# Design review: a minibinder for a Caulobacteraceae DUF995 protein

The starting design was a helical, 66-residue minibinder set against a DUF995 domain-containing protein from Caulobacteraceae.

Starting binder: SESMEERRAELEARAARLLRELEKKAGPEARDPRVLARMLDEIEERLEPEMPPGMDFNVIANRVLQ

Target: MLPMIFALALSAAPAPQSNAMGGDWVVDLSAKESEPYFKGMSLVLEADGRVTGSFYDSAIEAGRWREARGRTCVSFRTSEGKGPYHTSACLKGGAVEGQTWAEHRNFVFVWNARRATPADRAAPWW

Predicted starting complex, target first:
């Protein structure tokens, strides 16, 4: 009597991640509360220590992860415009805390991320 | 002619003025880090011919952003 409900739930569920930091995240880049600005991040933490996925509309390159000192952290590169961007981020309390070094321009921007919901993934900025 | 410090201060003032002009054109996205990086690229192209050898534009830009 309820196979349609089971099928819909199964078809909507994302594949489980083997690492708690894996999956889809909303990166909060808002400069102020009245001007929200969000970007997507999708992380796959592989058993061999690789990180693949996307950050800020760019493909992750040379991504690595490690669990040490009671935390899980990733490091990776992305490319956009004239230079590489380098990101370091760690899982903390169900959120991700990160920073990105715009090497070409030698500045850093600091950000937090929260788990993405289905509504987030449907947003135009995803 | 001018001391290195005076030249640097002049270039910083020009960079700050150019940044404000570009921020007005970009509107709400002016604080996007990628948009900021592209605006700094444009400012560097405009100022580079007048920069003394060895002067680092990123030092100028970061002082303006502070």
């Amino acid at each position: 009597m309820l196979p349609m409900i089971f099928a819909l739930a199964l078809s909507a569920a994302p594949a489980p991640q083997s690492n708690a930091m894996g999956g889809d995240w909303v990166v909060d880049l808002s400069a102020k509360e009245s001007e929200p600005y969000f970007k997507g991040m999708s992380l796959v933490l592989e058993a061999d220590g690789r990180v693949t996925g996307s950050f800020y509309d760019s493909a992750i390159e040379a991504g690595r992860w490690r669990e040490a000192r009671g935390r899980t952290c990733v490091s990776f590169r992305t490319s956009e415009g004239k230079g590489p961007y380098h990101t370091s981020a760690c899982l903390k309390g169900g959120a991700v805390e990160g920073q990105t070094w715009a090497e070409h321009r030698n500045f850093v921007f600091v950000w937090n991320a929260r788990r993405a919901t289905p509504a987030d993934r449907a947003a135009p900025w995803w | 002619s001018e001391s290195m410090e005076e030249r640097r201060a002049e270039l910083e003032a020009r960079a700050a003025r150019l940044l404000r002009e570009l921020e007005k054109k970009a509107g709400p996205e002016a604080r996007d880090p990628r948009v900021l990086a592209r605006m700094l690229d444009e400012i560097e192209e405009r100022l580079e011919p007048e920069m003394p050898p060895g002067m680092d534009f990123n030092v100028i830009a970061n002082r303006v952003l502070q």

The binder's second helix and the preceding loop lay across the target's Tyr37, Tyr56, Tyr85, Phe107 and Phe109, pairing charges with target Asp57, Glu80, Lys82 and Arg105. Its third helix met the target around Arg105. All structures and binding outcomes here were computed, and experiments might show otherwise.

## 1. R34S

Binder Arg34, early in helix 2, salt-bridged target Asp57 and touched Tyr56, Glu80 and Tyr85. Should it become serine, the prediction ran, recognition would deteriorate sharply. No reliable pose emerged, perhaps because serine lacked both reach and charge.

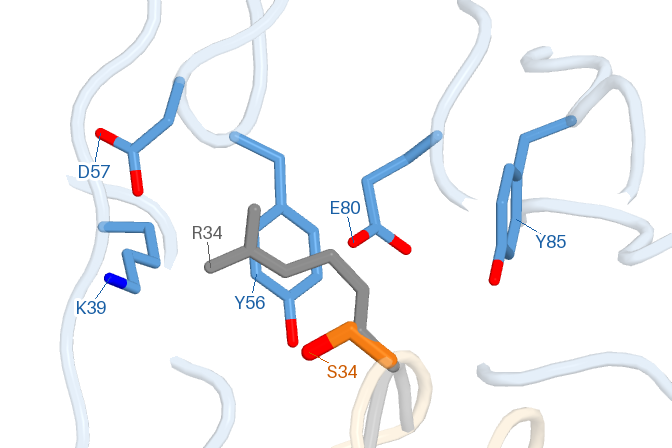
R34S overlaid on the earlier pose, with the old side chain gray, the new one orange, and target residues including Tyr56 and Asp57 blue. Throughout, dashed lines are the polar contacts of just the one model drawn; the description keeps to bonds found in a majority of the models.

## 2. R34I

The same arginine, which also hydrogen-bonded to target Tyr56's backbone, became isoleucine. With this included, the binder was predicted to underperform the incumbent. Its placement was uncertain; a branched hydrocarbon probably suited the acidic surroundings poorly.

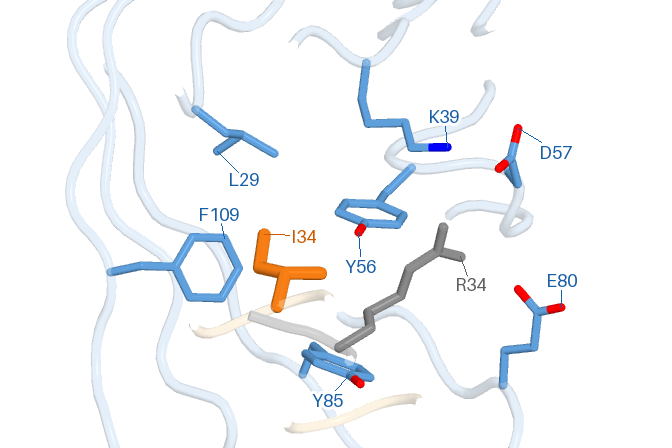
R34I beside target Tyr56, Asp57 and Glu80.

## 3. R34K and A37M

Binder Arg34 became lysine, while Ala37, resting on target Phe107, became methionine. This mutant was expected to bind more tightly and became the incumbent. Lys34 salt-bridged target Glu80 and hydrogen-bonded to Tyr56 and Ser58, while Met37 reached target Tyr85, Ala102, Arg105 and Phe107. Fuller packing with the charge preserved may have helped, though neither mutation was isolated here.

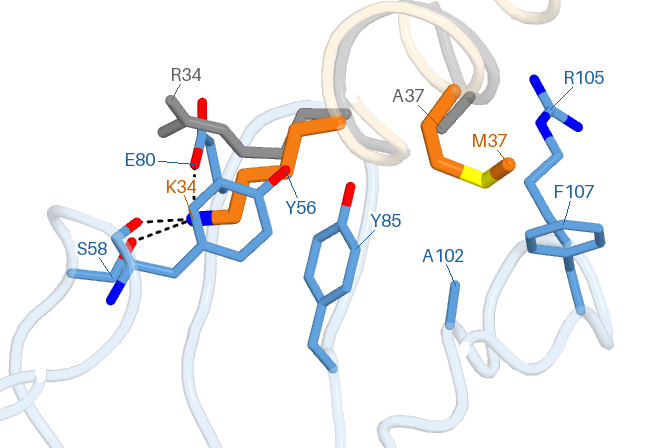
R34K and A37M among target Tyr56, Glu80, Arg105 and Phe107.

## 4. L40I, D41N and E45K

Along binder helix 2, Leu40 touched target Arg105, Asp41 salt-bridged it, and Glu45 grazed target Lys82. With all three mutated, predicted binding was down. Ile40 still touched Arg105, Asn41 offered a hydrogen bond instead of the bridge, and Lys45 found no lasting partner. Removing negative charge beside two basic residues was a plausible cause.

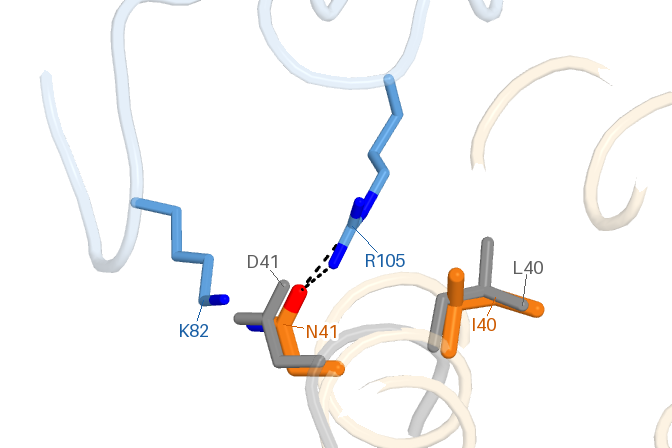
D41N and L40I beside target Lys82 and Arg105.

## 5. K34H and F57Y

Binder Lys34 bridged to target Glu80, and Phe57 in helix 3 leaned on target Arg105. Provided both mutations were present, the modelled hold loosened. Tyr57 kept its contact, but His34 lost the bridge and the bond to target Ser58, suggesting that a shorter, mostly neutral side chain served less well.

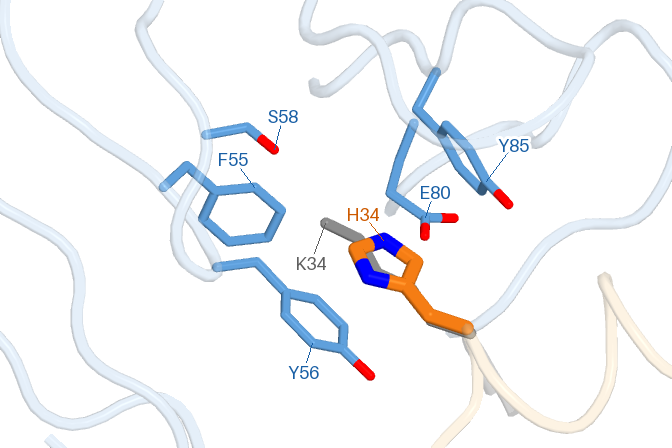
K34H near target Tyr56, Ser58 and Glu80.

## 6. M37F and N58K

Binder Met37 lay against target Tyr85 and Phe107, while Asn58 hydrogen-bonded to target Arg105 and the His104 backbone. The mutant showed far weaker predicted binding than the incumbent. It had no dependable pose; a rigid ring may have crowded the interface, or lysine may have repelled Arg105.

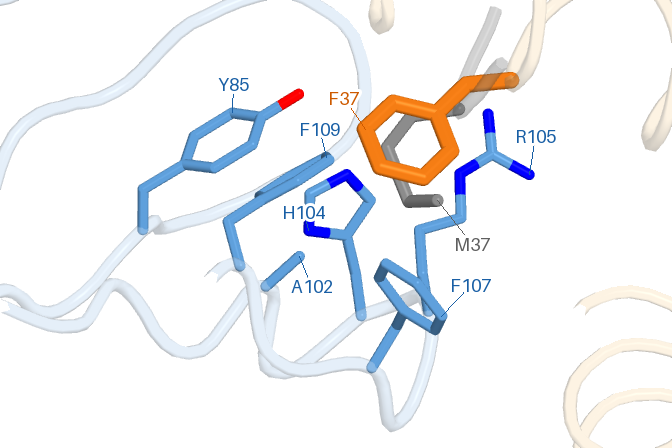
M37F among target Tyr85, Arg105 and Phe107.

## 7. D32Y and L40V

Asp32 in the binder's loop hydrogen-bonded to target Tyr37 and Tyr56, and Leu40 touched target Arg105. Once both were replaced, computed recognition deteriorated. Tyr32 met Tyr37 without either bond. Val40 still reached Arg105, but binder Phe57 no longer did. Either loss could have mattered.

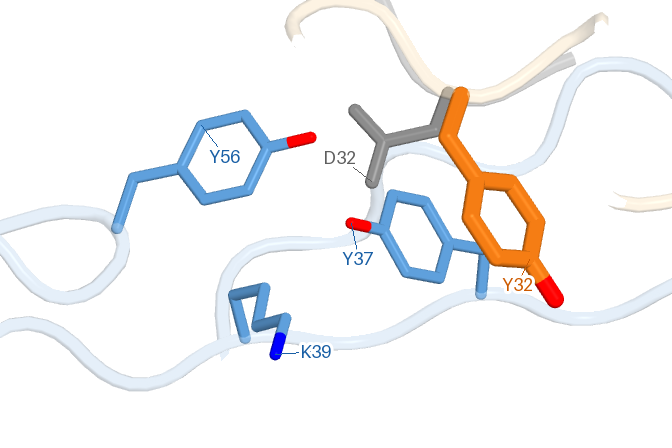
D32Y beside target Tyr37 and Tyr56.

## 8. R31I, P33K and L65M

Binder Arg31, in the loop, salt-bridged target Glu35, while Pro33 and helix 3's Leu65 rested on target Phe109 and Phe107, respectively. With these mutations included, the binder was predicted to fall far behind the incumbent. No pose was trustworthy. Losing the bridge or placing lysine against an aromatic surface may have been responsible.

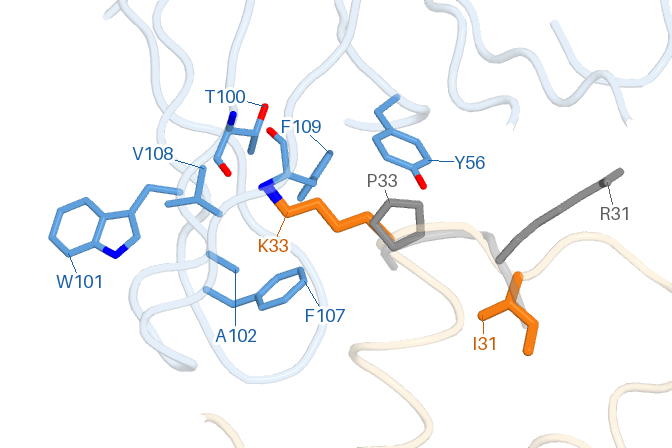
P33K and R31I overlaid on the earlier pose, with target Tyr56, Phe107 and Phe109.

## 9. L65Y

Binder Leu65, against target Phe107, became tyrosine. The mutant was expected to bind more weakly than the incumbent. Tyr65 kept that contact, but binder Asn62 lost its bond to target Arg105's backbone, so the larger ring may have nudged helix 3.

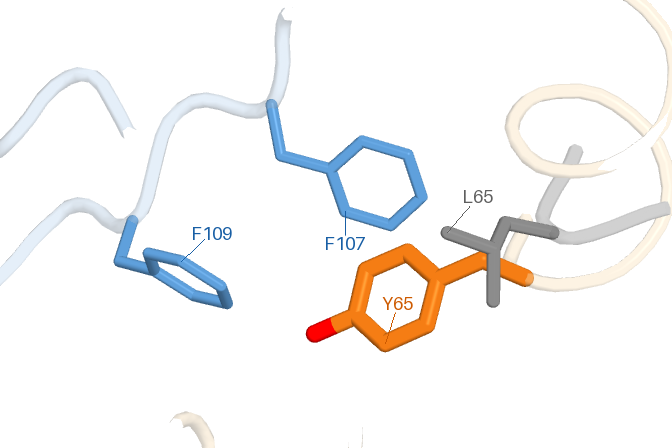
L65Y beside target Phe107 and Phe109.

## 10. P33A and K34R

Binder Pro33 touched target Phe109, and Lys34 paired with target Glu80. The two mutations together sent predicted binding down. Both contacts survived, but binder Met37 shifted from target Ala102 and Phe107 toward Phe109. The contacts gave no clear explanation; losing proline's rigidity was one possibility.

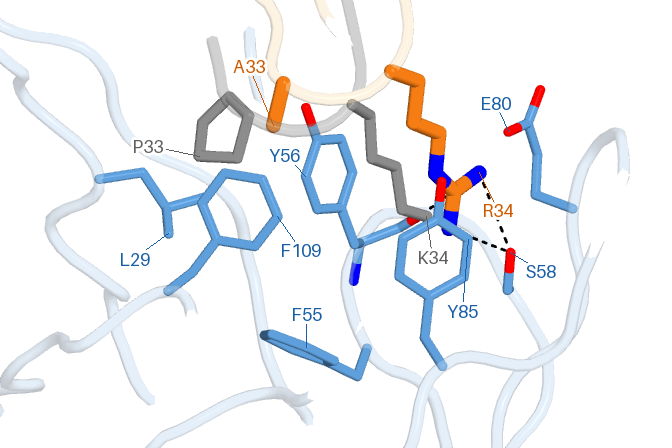
K34R and P33A near target Tyr56, Glu80 and Phe109.

## 11. R31D, D32S and L65V

Binder Arg31 paired with target Glu35, Asp32 bonded to target Tyr37 and Tyr56, and Leu65 touched target Phe107. With all three replaced, the modelled hold loosened. Asp31 sat near Glu35, Ser32 made neither hydrogen bond, and Val65 still met Phe107. Turning attraction into repulsion likely contributed.

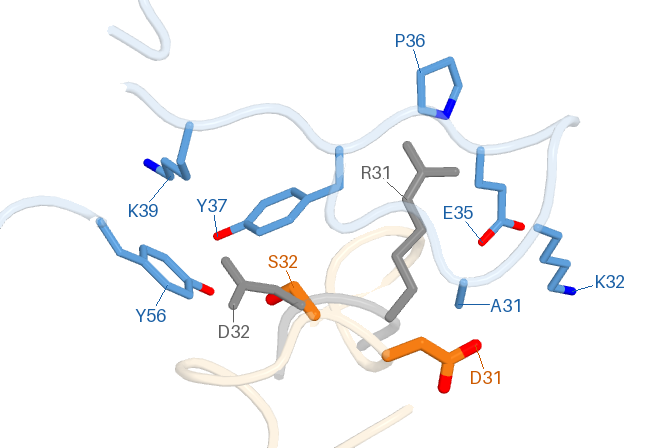
R31D and D32S near target Glu35, Tyr37 and Tyr56.

## 12. D32S

Binder Asp32, bonded to target Tyr37 and Tyr56, became serine on its own. The mutant showed stronger predicted binding and became the incumbent. Ser32 kept both bonds, and binder Pro33 settled against both rings. Weaker mutants had shown that packing too, so the benefit may have come from shedding charge while preserving the bonds.

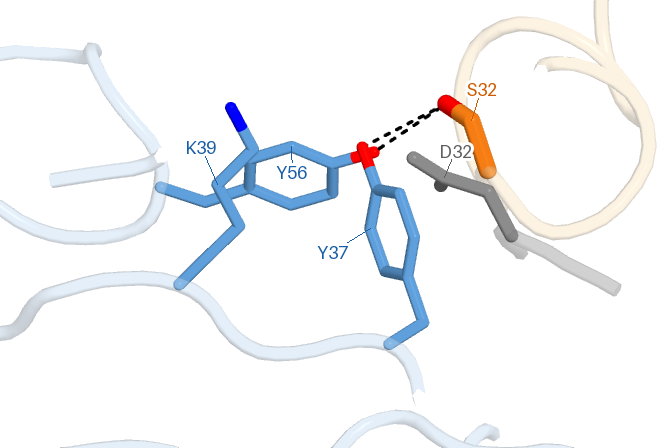
D32S beside target Tyr37 and Tyr56.

## 13. K34R and M37E

Binder Lys34 bridged to target Glu80, and Met37 now lay on target Arg105 and Phe109. Should both change, recognition was forecast to deteriorate greatly. No convincing pose formed. Glutamate probably fared badly on this partly aromatic patch, despite the nearby Arg105.

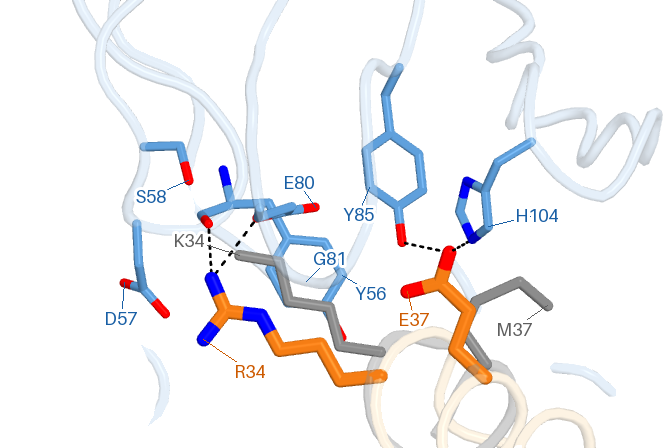
K34R and M37E near target Tyr56, Glu80 and Tyr85.

## 14. K34R, R46E and E48R

Binder Lys34, target Glu80's partner, became arginine alongside two charge reversals at helix 2 positions with no stable target contact. With these included, the binder was predicted to outbind the incumbent, and replaced it. Arg34 reproduced lysine's contacts, while Glu46 and Arg48 stayed unengaged. The contacts therefore left the gain unexplained.

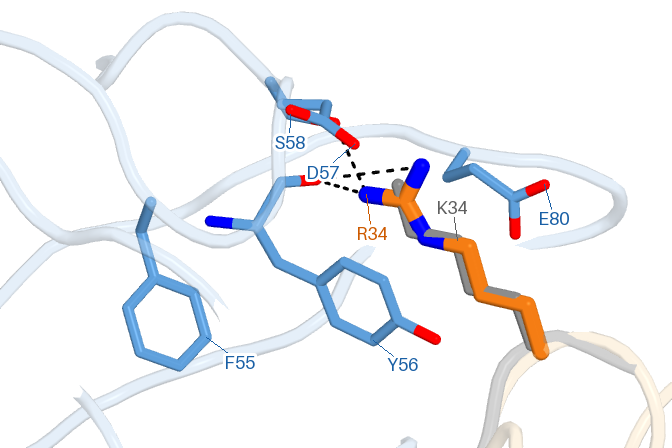
K34R beside target Tyr56, Ser58 and Glu80.

## 15. D41K and L65V

Binder Asp41 touched target Lys82 and salt-bridged Arg105, while Leu65 met target Phe107. This mutant was expected to bind far more weakly. It could not be placed reliably. Lysine between two positive target residues was the likeliest problem, though the smaller valine may have contributed.

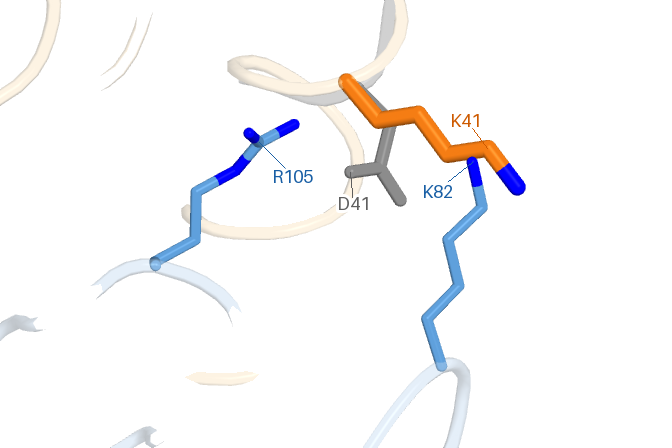
D41K overlaid on the earlier pose, with target Lys82 and Arg105.

## 16. S32N, M37Q and N62Q

Binder Ser32 bonded to target Tyr37 and Tyr56, Met37 covered target Arg105 and Phe109, and Asn62 bonded to that arginine's backbone. With all three mutated, predicted binding was steeply down. The pose was unresolved; longer side chains may have misaligned the hydrogen bonds, or Gln37 may have been too polar.

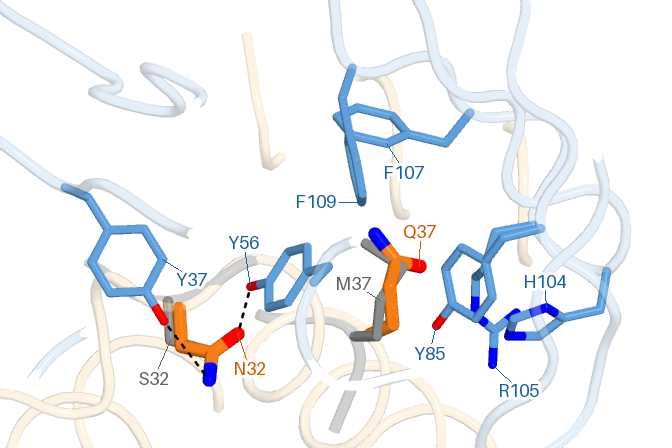
M37Q and S32N among target Tyr37, Tyr56, Arg105 and Phe109.

## 17. L40M, D41N and E44N

Binder Leu40, Asp41 and Glu44 all engaged target Arg105, the acids through salt bridges. Provided all three mutations were present, the modelled hold loosened drastically. No credible pose remained, plausibly because both of the arginine's acidic partners had been neutralized.

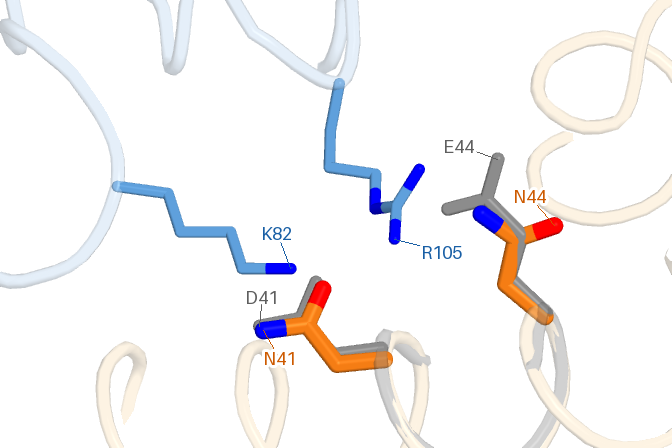
D41N and E44N overlaid on the earlier pose, with target Lys82 and Arg105.

## 18. R34K

Binder Arg34, engaging target Tyr56, Ser58 and Glu80, returned to lysine. The mutant showed weaker predicted binding than the incumbent. Lys34 kept its salt bridge but lost the Ser58 bond, and binder Arg38 lost its bridge to Glu80. Arginine's broader charged tip apparently supported this network better in this background.

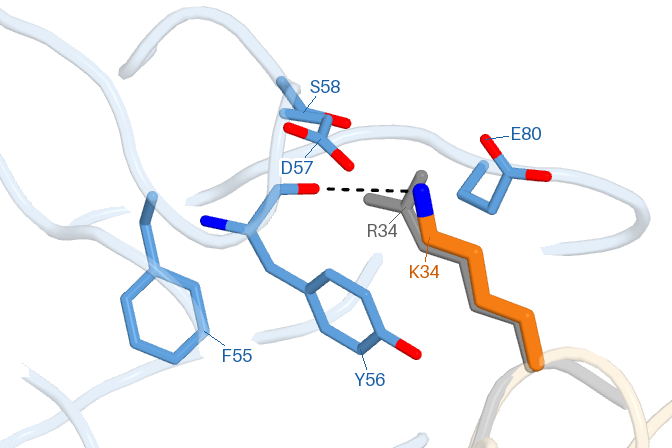
R34K beside target Tyr56, Ser58 and Glu80.

## The final design and what the target wants

Mutant 14 was the best overall, with a confidently modelled interface and far better predicted binding than the start. It carried D32S, A37M, R46E and E48R, with Arg34 restored.

Final binder: SESMEERRAELEARAARLLRELEKKAGPEARSPRVLMRMLDEIEEELRPEMPPGMDFNVIANRVLQ

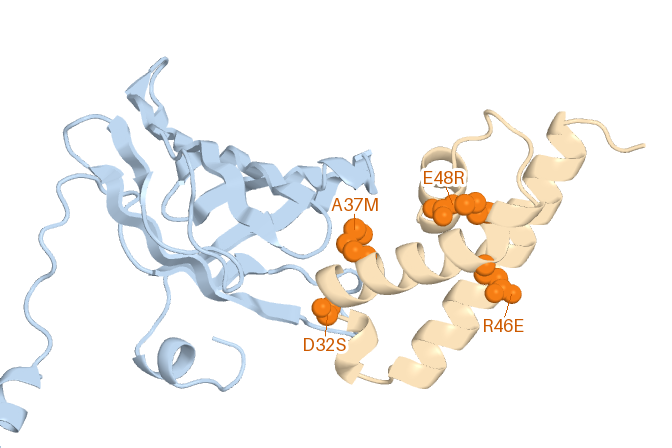
The final complex, with the target pale blue, the binder pale orange, and side chains differing from the start as orange spheres.

On the target's aromatic surface, the predictions favored a small hydrogen-bonding serine at binder position 32, proline at 33, flexible, nonpolar methionine at 37 and leucine at 65. Target Glu80 called for a long, positive side chain at binder 34, ultimately arginine, accompanied by Arg38. Around target Arg105, the favored binder kept acidic Asp41 and Glu44, packing from Leu40 and Phe57, and hydrogen bonds from Asn58 and Asn62.

Single mutations argued against serine or isoleucine at binder 34 and tyrosine at 65. Less certainly, because the changes came in combination, the predictions also disfavored an acid at 31, larger residues at 32, polar or aromatic replacements at 37, and loss of negative charge at 41 and 44.